# A minibinder at the tryptophan-lined site of a DUF547 protein

A helical tryptophan, set between two lysines in the sequence, is the landmark of this site on a DUF547 domain-containing protein from Bacteroidota. Other aromatic rings lie nearby, and further lysines border them. The binder is a 75-residue minibinder. All structures and binding effects described here are computed, not measured, and may be mistaken.

Target sequence: MTLFLNILFQLIVSSSTLTDYDINYENNNKEIHALWNTILQSHVDPNGNVNYQNLKSNSADFEDYLQILSNTKPSQLNSENAQIAFWINTYNAYTLKLIVDNYPVKSIKDIKKAWTTKFITIGTKFYSLNEIEHDILRTYNKPEIHFAINCASRSCPPLYNRAFSENQLDTQLKSVTSSFLNSRENLMISDKKLVVSKLFKWYSKDFKAAGGVIAFINTYSDEIIPKNIKIEYLPYNWELNE

Starting binder: MTDDDFDEIIDALDDVRALARENGEDPASLSAEGVVQFALENQGDLKSSVFQFELFEELAESPELLQRFADYLAQ

The landmark is the target's Trp202, which the binder's third helix meets along with Trp115 and Trp238. Residues numbered above 100 belong to the target, and the rest to the binder. Each candidate is compared with the parent sequence, the best design so far.

## The first helix and the loop

The first candidate is D7Y+S49W. The binder's Asp7 only grazes the target's Lys112 and Lys113, while Ser49, in the loop, rests against Trp115. The pair is predicted to weaken affinity greatly, and the complex cannot be modelled reliably. A tryptophan may be too bulky beside Trp115, but the two substitutions cannot be separated.

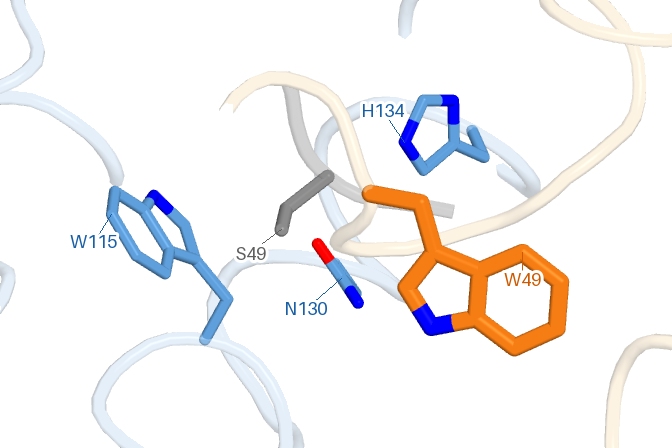
S49W beside Trp115, Asn130 and His134, with the old side chain in gray, the new in orange and target residues in blue. In every panel, a dashed line is a polar contact in that particular model; the discussion ignores those that don't recur across predictions.

K47V+F51Q alters the loop's Lys47, which lies against His134 and forms a salt bridge with Asp135, and the third helix's Phe51, which contacts Lys109, Trp115 and Trp238. Computed affinity falls steeply, with no dependable binding geometry. Valine cannot form the salt bridge and glutamine is a polar partner for aromatic rings, so either could be responsible.

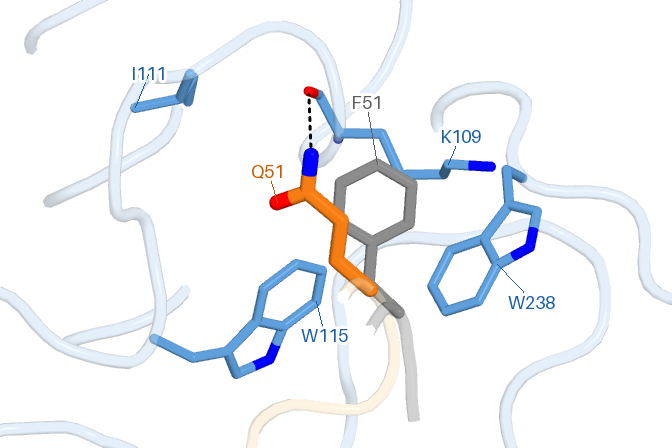
F51Q with the target's Lys109, Ile111, Trp115 and Trp238.

E8L replaces a first-helix glutamate that hydrogen-bonds to the backbone of Lys113. Next to the parent sequence, this variant is predicted to bind worse. Leucine hardly reaches Lys113, and losing a polar, negative group beside the lysines probably accounts for the decline.

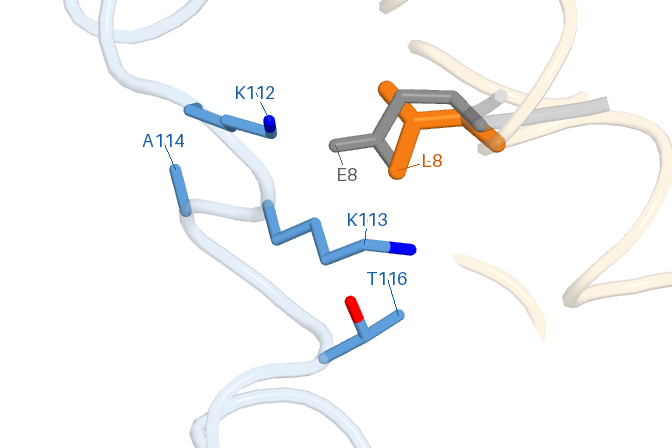
E8L with the target's Lys112, Lys113, Ala114 and Thr116.

D7P changes the aspartate at the fringe of Lys112 and Lys113. The modelled grip neither tightens nor loosens appreciably, and the parent sequence stays. Proline makes no lasting contact, suggesting that this position contributes little. The distant Glu54–Lys198 salt bridge also disappears, without evident cost.

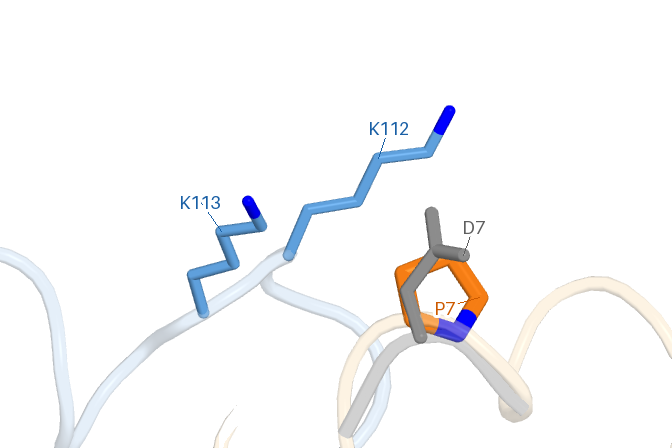
D7P near the target's Lys112 and Lys113.

## The third helix and the flanking charges

V50P acts at the start of the third helix, where valine sits against Trp202, Tyr203 and Trp238. The substitution improves predicted affinity and enters the parent sequence. Proline keeps both tryptophan contacts but leaves Tyr203. Since no contact is added, the gain may come from proline's rigid ring, which suits the first turn of a helix.

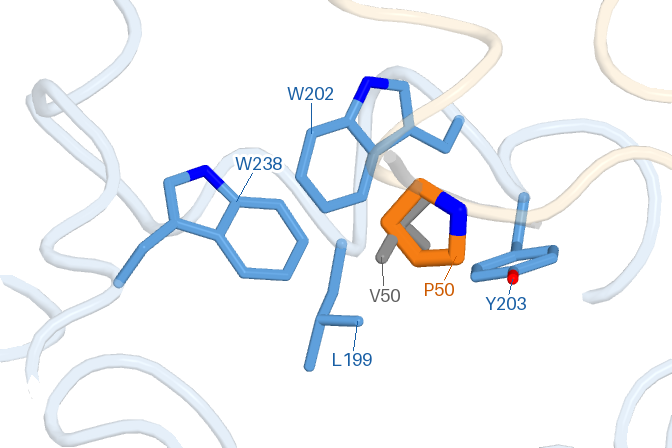
V50P among the target's Leu199, Trp202, Tyr203 and Trp238.

D4E+E8R changes two first-helix acids: Asp4, salt-bridged to Lys112, and Glu8, bonded to the Lys113 backbone. Computed affinity drops sharply. Glu4 only brushes Lys112, and Arg8 bonds to the backbone of Lys109 instead. The lost salt bridge and a positive charge among lysines are both plausible causes.

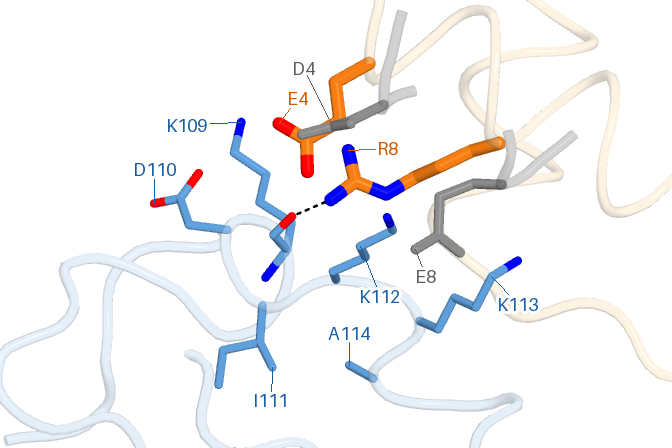
D4E+E8R beside the target's stretch from Lys109 to Ala114.

F53L replaces a third-helix ring that leans on Trp202. The variant is predicted to bind about as well as the parent sequence and is not retained. Leucine keeps the contact, so a nonaromatic hydrophobic group appears sufficient here.

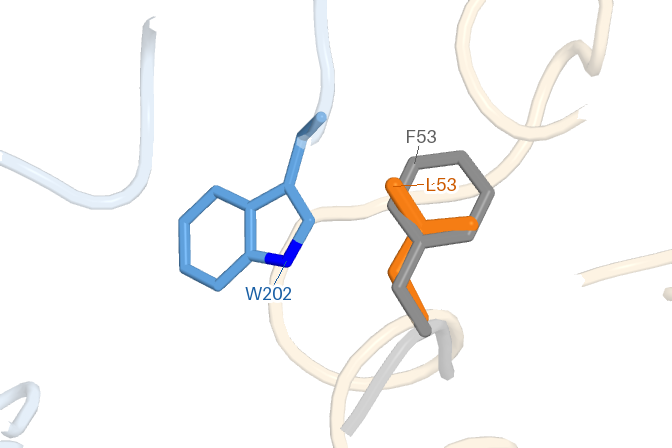
F53L against the target's Trp202.

K47E+E54R reverses two charges. Lys47 pairs with Asp135 and also contacts His134 and Asn130, while Glu54, in the third helix, pairs with Lys198, lies against Trp202 and Trp238, and hydrogen-bonds to the latter. The predicted grip loosens drastically, and no credible complex emerges. Each new side chain would face a like charge, making repulsion a likely explanation.

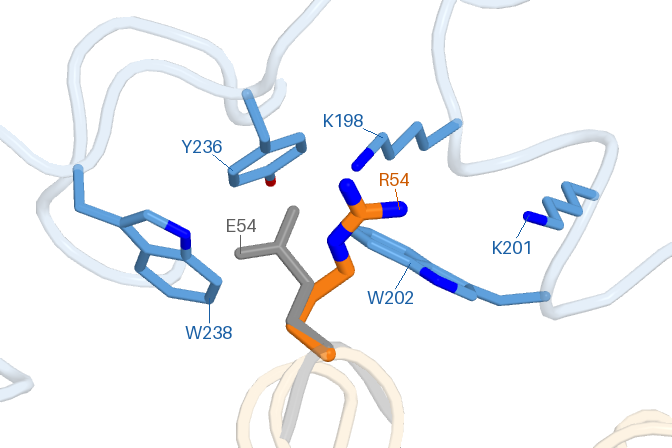
E54R laid onto the earlier design's pose, with the target's Lys198, Lys201, Trp202, Tyr236 and Trp238.

F51Y+E54K adds a hydroxyl to the ring touching Lys109, Trp115 and Trp238, and replaces the acidic partner of Lys198. The pair greatly weakens predicted affinity. Tyr51 keeps the same neighbours, whereas Lys54 retains only its packing against Trp238. This points toward the charge reversal, although the tyrosine may contribute.

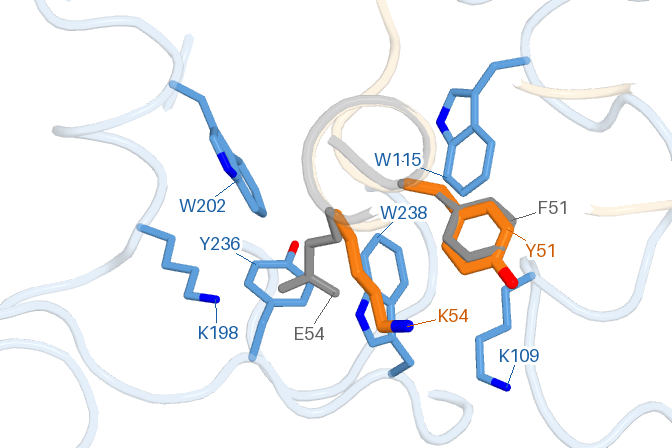
F51Y+E54K with the target's Lys109, Trp115, Lys198, Trp202 and Trp238.

## The second helix and its neighbours

L46H changes a loop leucine that only skims His134 and Arg138. Computed affinity is essentially level, and the parent sequence stands. Histidine remains marginal to His134, and Phe53 gains contact with Tyr203. The side chain at 46 seems to have little direct role.

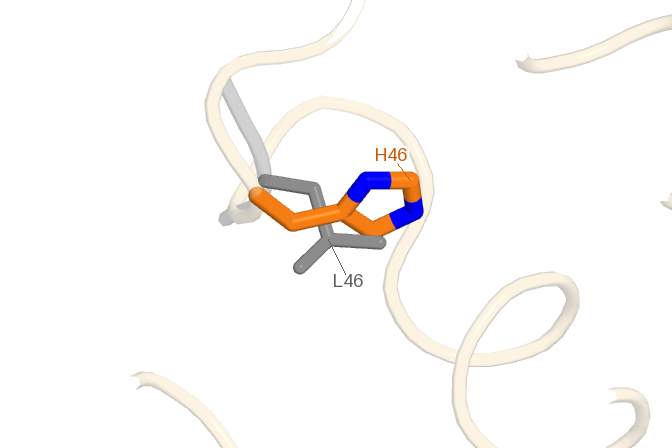
L46H, with no target residue close enough to be drawn.

G44S+E57D combines changes to the second helix's Gly44, whose backbone hydrogen-bonds to Arg138, and the third helix's Glu57, which bridges to Lys198 and Lys201. The variant is predicted to bind better and becomes the parent sequence. Ser44 keeps the Arg138 bond, adds hydrogen bonds to Trp202, Ser204 and Lys205, largely through their backbones, and nestles against Tyr203 and Lys205. Asp57 bridges only to Lys201, while Pro50 gains Trp115 and Phe53 gains Tyr203. The serine's network is an attractive explanation, but neither substitution is tested alone.

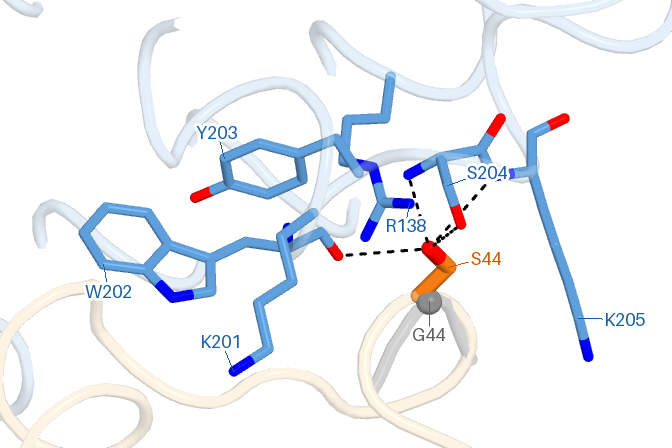
G44S with the target's Arg138 and the segment from Lys201 to Lys205.

P50L+Q52N alters the proline now touching all three tryptophans and an adjacent-turn glutamine in faint contact with Asn130. The modelled grip loosens. Leu50 gains Leu199 and Tyr203 but loses Trp115, and Asn52 has no persistent partner. The Ser44–Ser204 and Lys47–Asn130 hydrogen bonds also vanish, perhaps because the larger leucine shifts the binder.

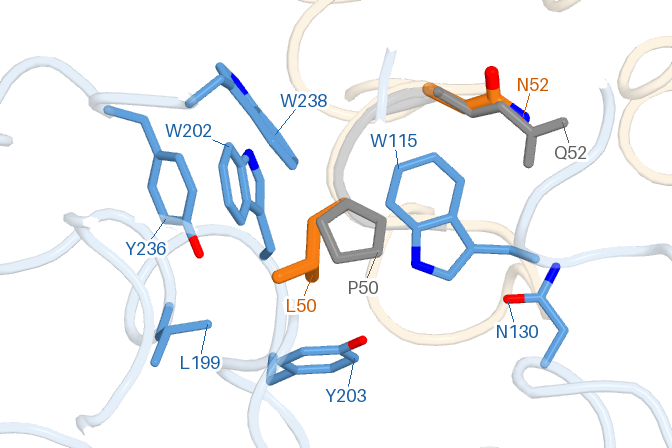
P50L+Q52N with the target's Trp115, Asn130, Leu199, Trp202, Tyr203 and Trp238.

S48L replaces a loop serine whose backbone hydrogen-bonds to His134. The substitution weakens predicted affinity. That bond survives, but Ser44 loses its backbone bonds to Arg138 and Trp202, and Gln43 leaves Trp202. New bonds from Glu41 to Lys205 and Gln43 to Arg138 apparently do not compensate. A larger side chain at 48 may displace the second helix.

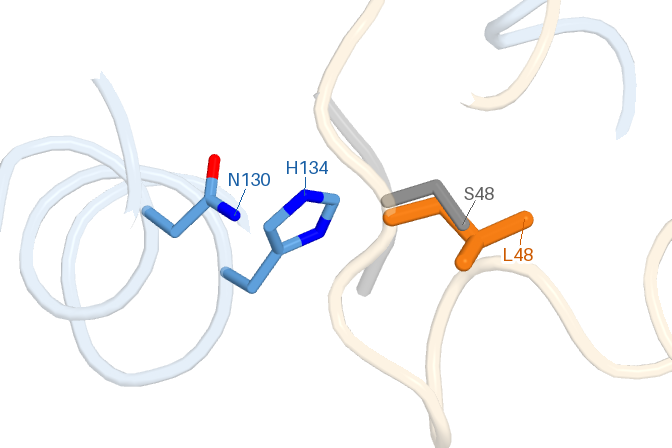
S48L near the target's Asn130 and His134.

## The loop and the tryptophan cluster

E54D shortens the acid that pairs with Lys198 and contacts Trp202 and Trp238. Computed affinity falls a long way, and the binder has no reliable placement. Charge is conserved, so the shorter reach may be the difficulty in this sequence context.

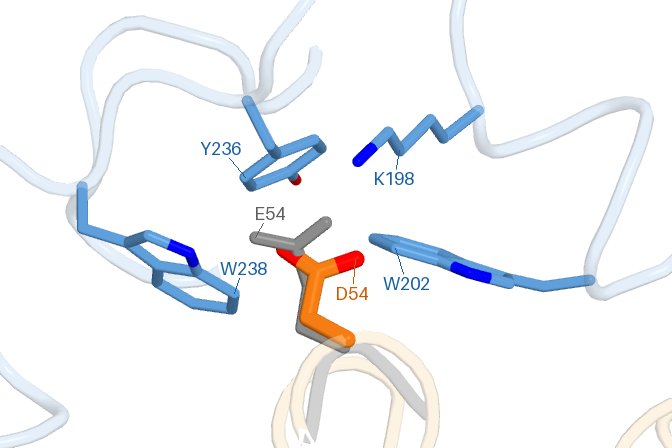
E54D laid onto the earlier design's pose, with the target's Lys198, Trp202, Tyr236 and Trp238.

L46N+S48T changes the peripheral loop leucine and the serine bonded to His134. Against the parent sequence, the variant is predicted to bind far worse. Asn46 makes no stable contact, and Thr48 keeps the backbone bond. The third helix gains contacts with Lys201, Trp202 and Tyr203, but Pro50 loses Trp115, and Ser44 loses hydrogen bonds to Trp202 and Ser204. Either substitution might reshape the loop.

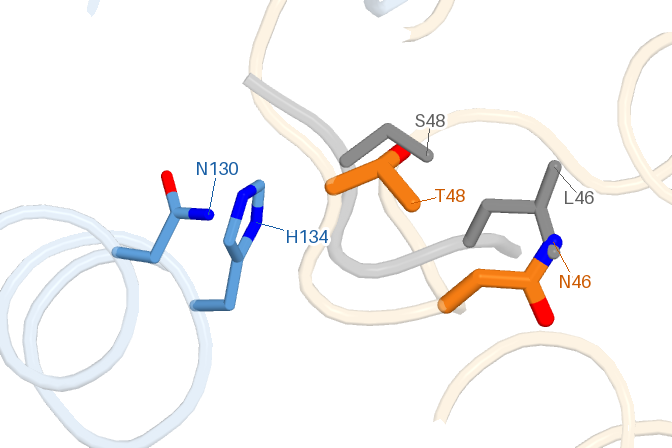
L46N+S48T near the target's Asn130 and His134.

F51L+E54D reduces both the ring against Lys109, Trp115 and Trp238 and the acid paired with Lys198. The predicted grip tightens, and both substitutions enter the parent sequence. Leu51 and Asp54 keep their predecessors' contacts, and Asp57 adds packing against Lys201 and a hydrogen bond to Trp202, although Glu8 loses its bond to Lys113. Because E54D alone fares so poorly in the same background, its effect depends on position 51. The smaller leucine may let the helix settle close enough for aspartate to reach.

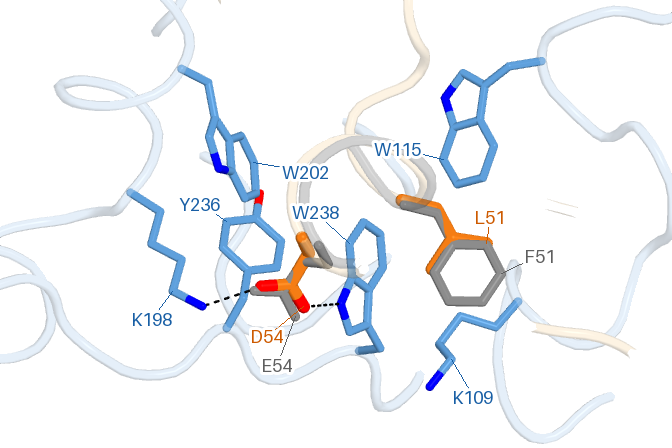
F51L+E54D with the target's Lys109, Trp115, Lys198, Trp202 and Trp238.

L46S+S48L replaces the leucine at the edge of His134 and Arg138 and the serine bonded to His134. Predicted affinity weakens severely. Ser46 holds no target contact, and Leu48 preserves the backbone bond, so the contacts do not explain the size of the loss. S48L is already unfavourable alone in an earlier background.

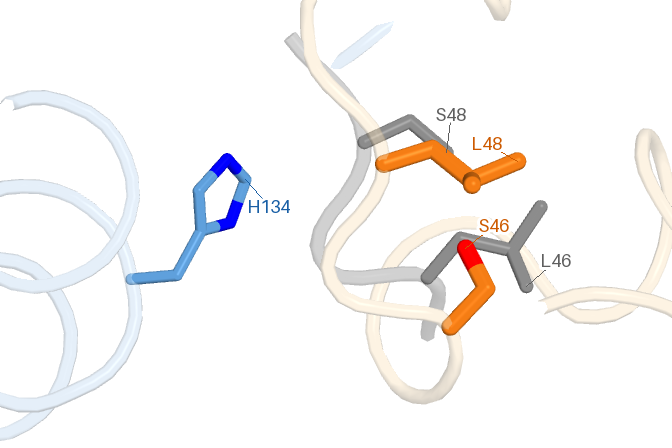
L46S+S48L beside the target's His134.

D45N+P50L changes the second-helix aspartate that lies against Lys205 and pairs with its charge, together with the proline among the tryptophans. Computed affinity is much lower, and no trustworthy arrangement is found. Asparagine cannot form the salt bridge and leucine lacks proline's rigidity, so both may contribute.

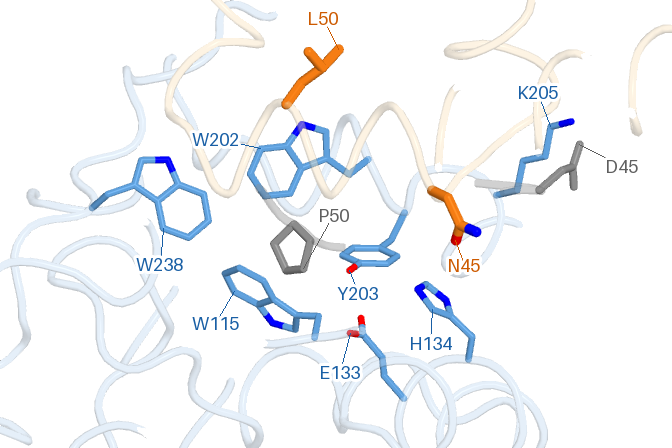
D45N+P50L laid onto the earlier design's pose, with the target's Trp115, His134, Trp202, Tyr203, Lys205 and Trp238.

## The interface as a whole

The best design carries G44S+V50P+F51L+E54D+E57D. It is predicted to bind far better than the starting binder, and its interface is modelled with confidence.

Final binder: MTDDDFDEIIDALDDVRALARENGEDPASLSAEGVVQFALENQSDLKSSPLQFDLFDELAESPELLQRFADYLAQ

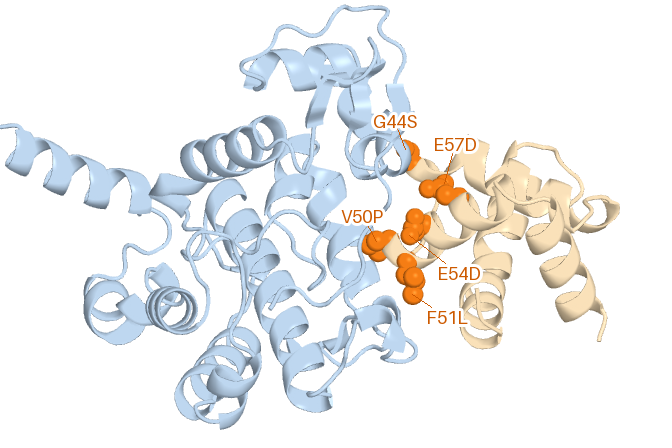
The final complex, with the target in pale blue, the binder in pale orange and side chains that differ from the start as orange spheres.

Against the target's Trp115, Trp202 and Trp238, the predictions favour compact hydrophobic residues: proline at binder position 50, leucine at 51 when paired with Asp54, and phenylalanine or leucine at 53. They also favour small residues nearby, with Ser44 (introduced alongside Asp57) bonding to the backbone from Trp202 to Lys205, Ser48 in the loop and Ser49 against Trp115.

Around this core, the favoured charges complement the target. Binder acids at 4, 8 and 11 face Lys112 and Lys113, Asp45 meets Lys205, acids at 54 and 57 meet Lys198 and Lys201, and Lys47 meets Asp135. Positions 7 and 46 each tolerate the single substitution tried. The predictions argue against reversing or removing these charges, enlarging residues 48 to 50, or shortening the acid at 54 while Phe51 remains, though much of this evidence comes from paired substitutions.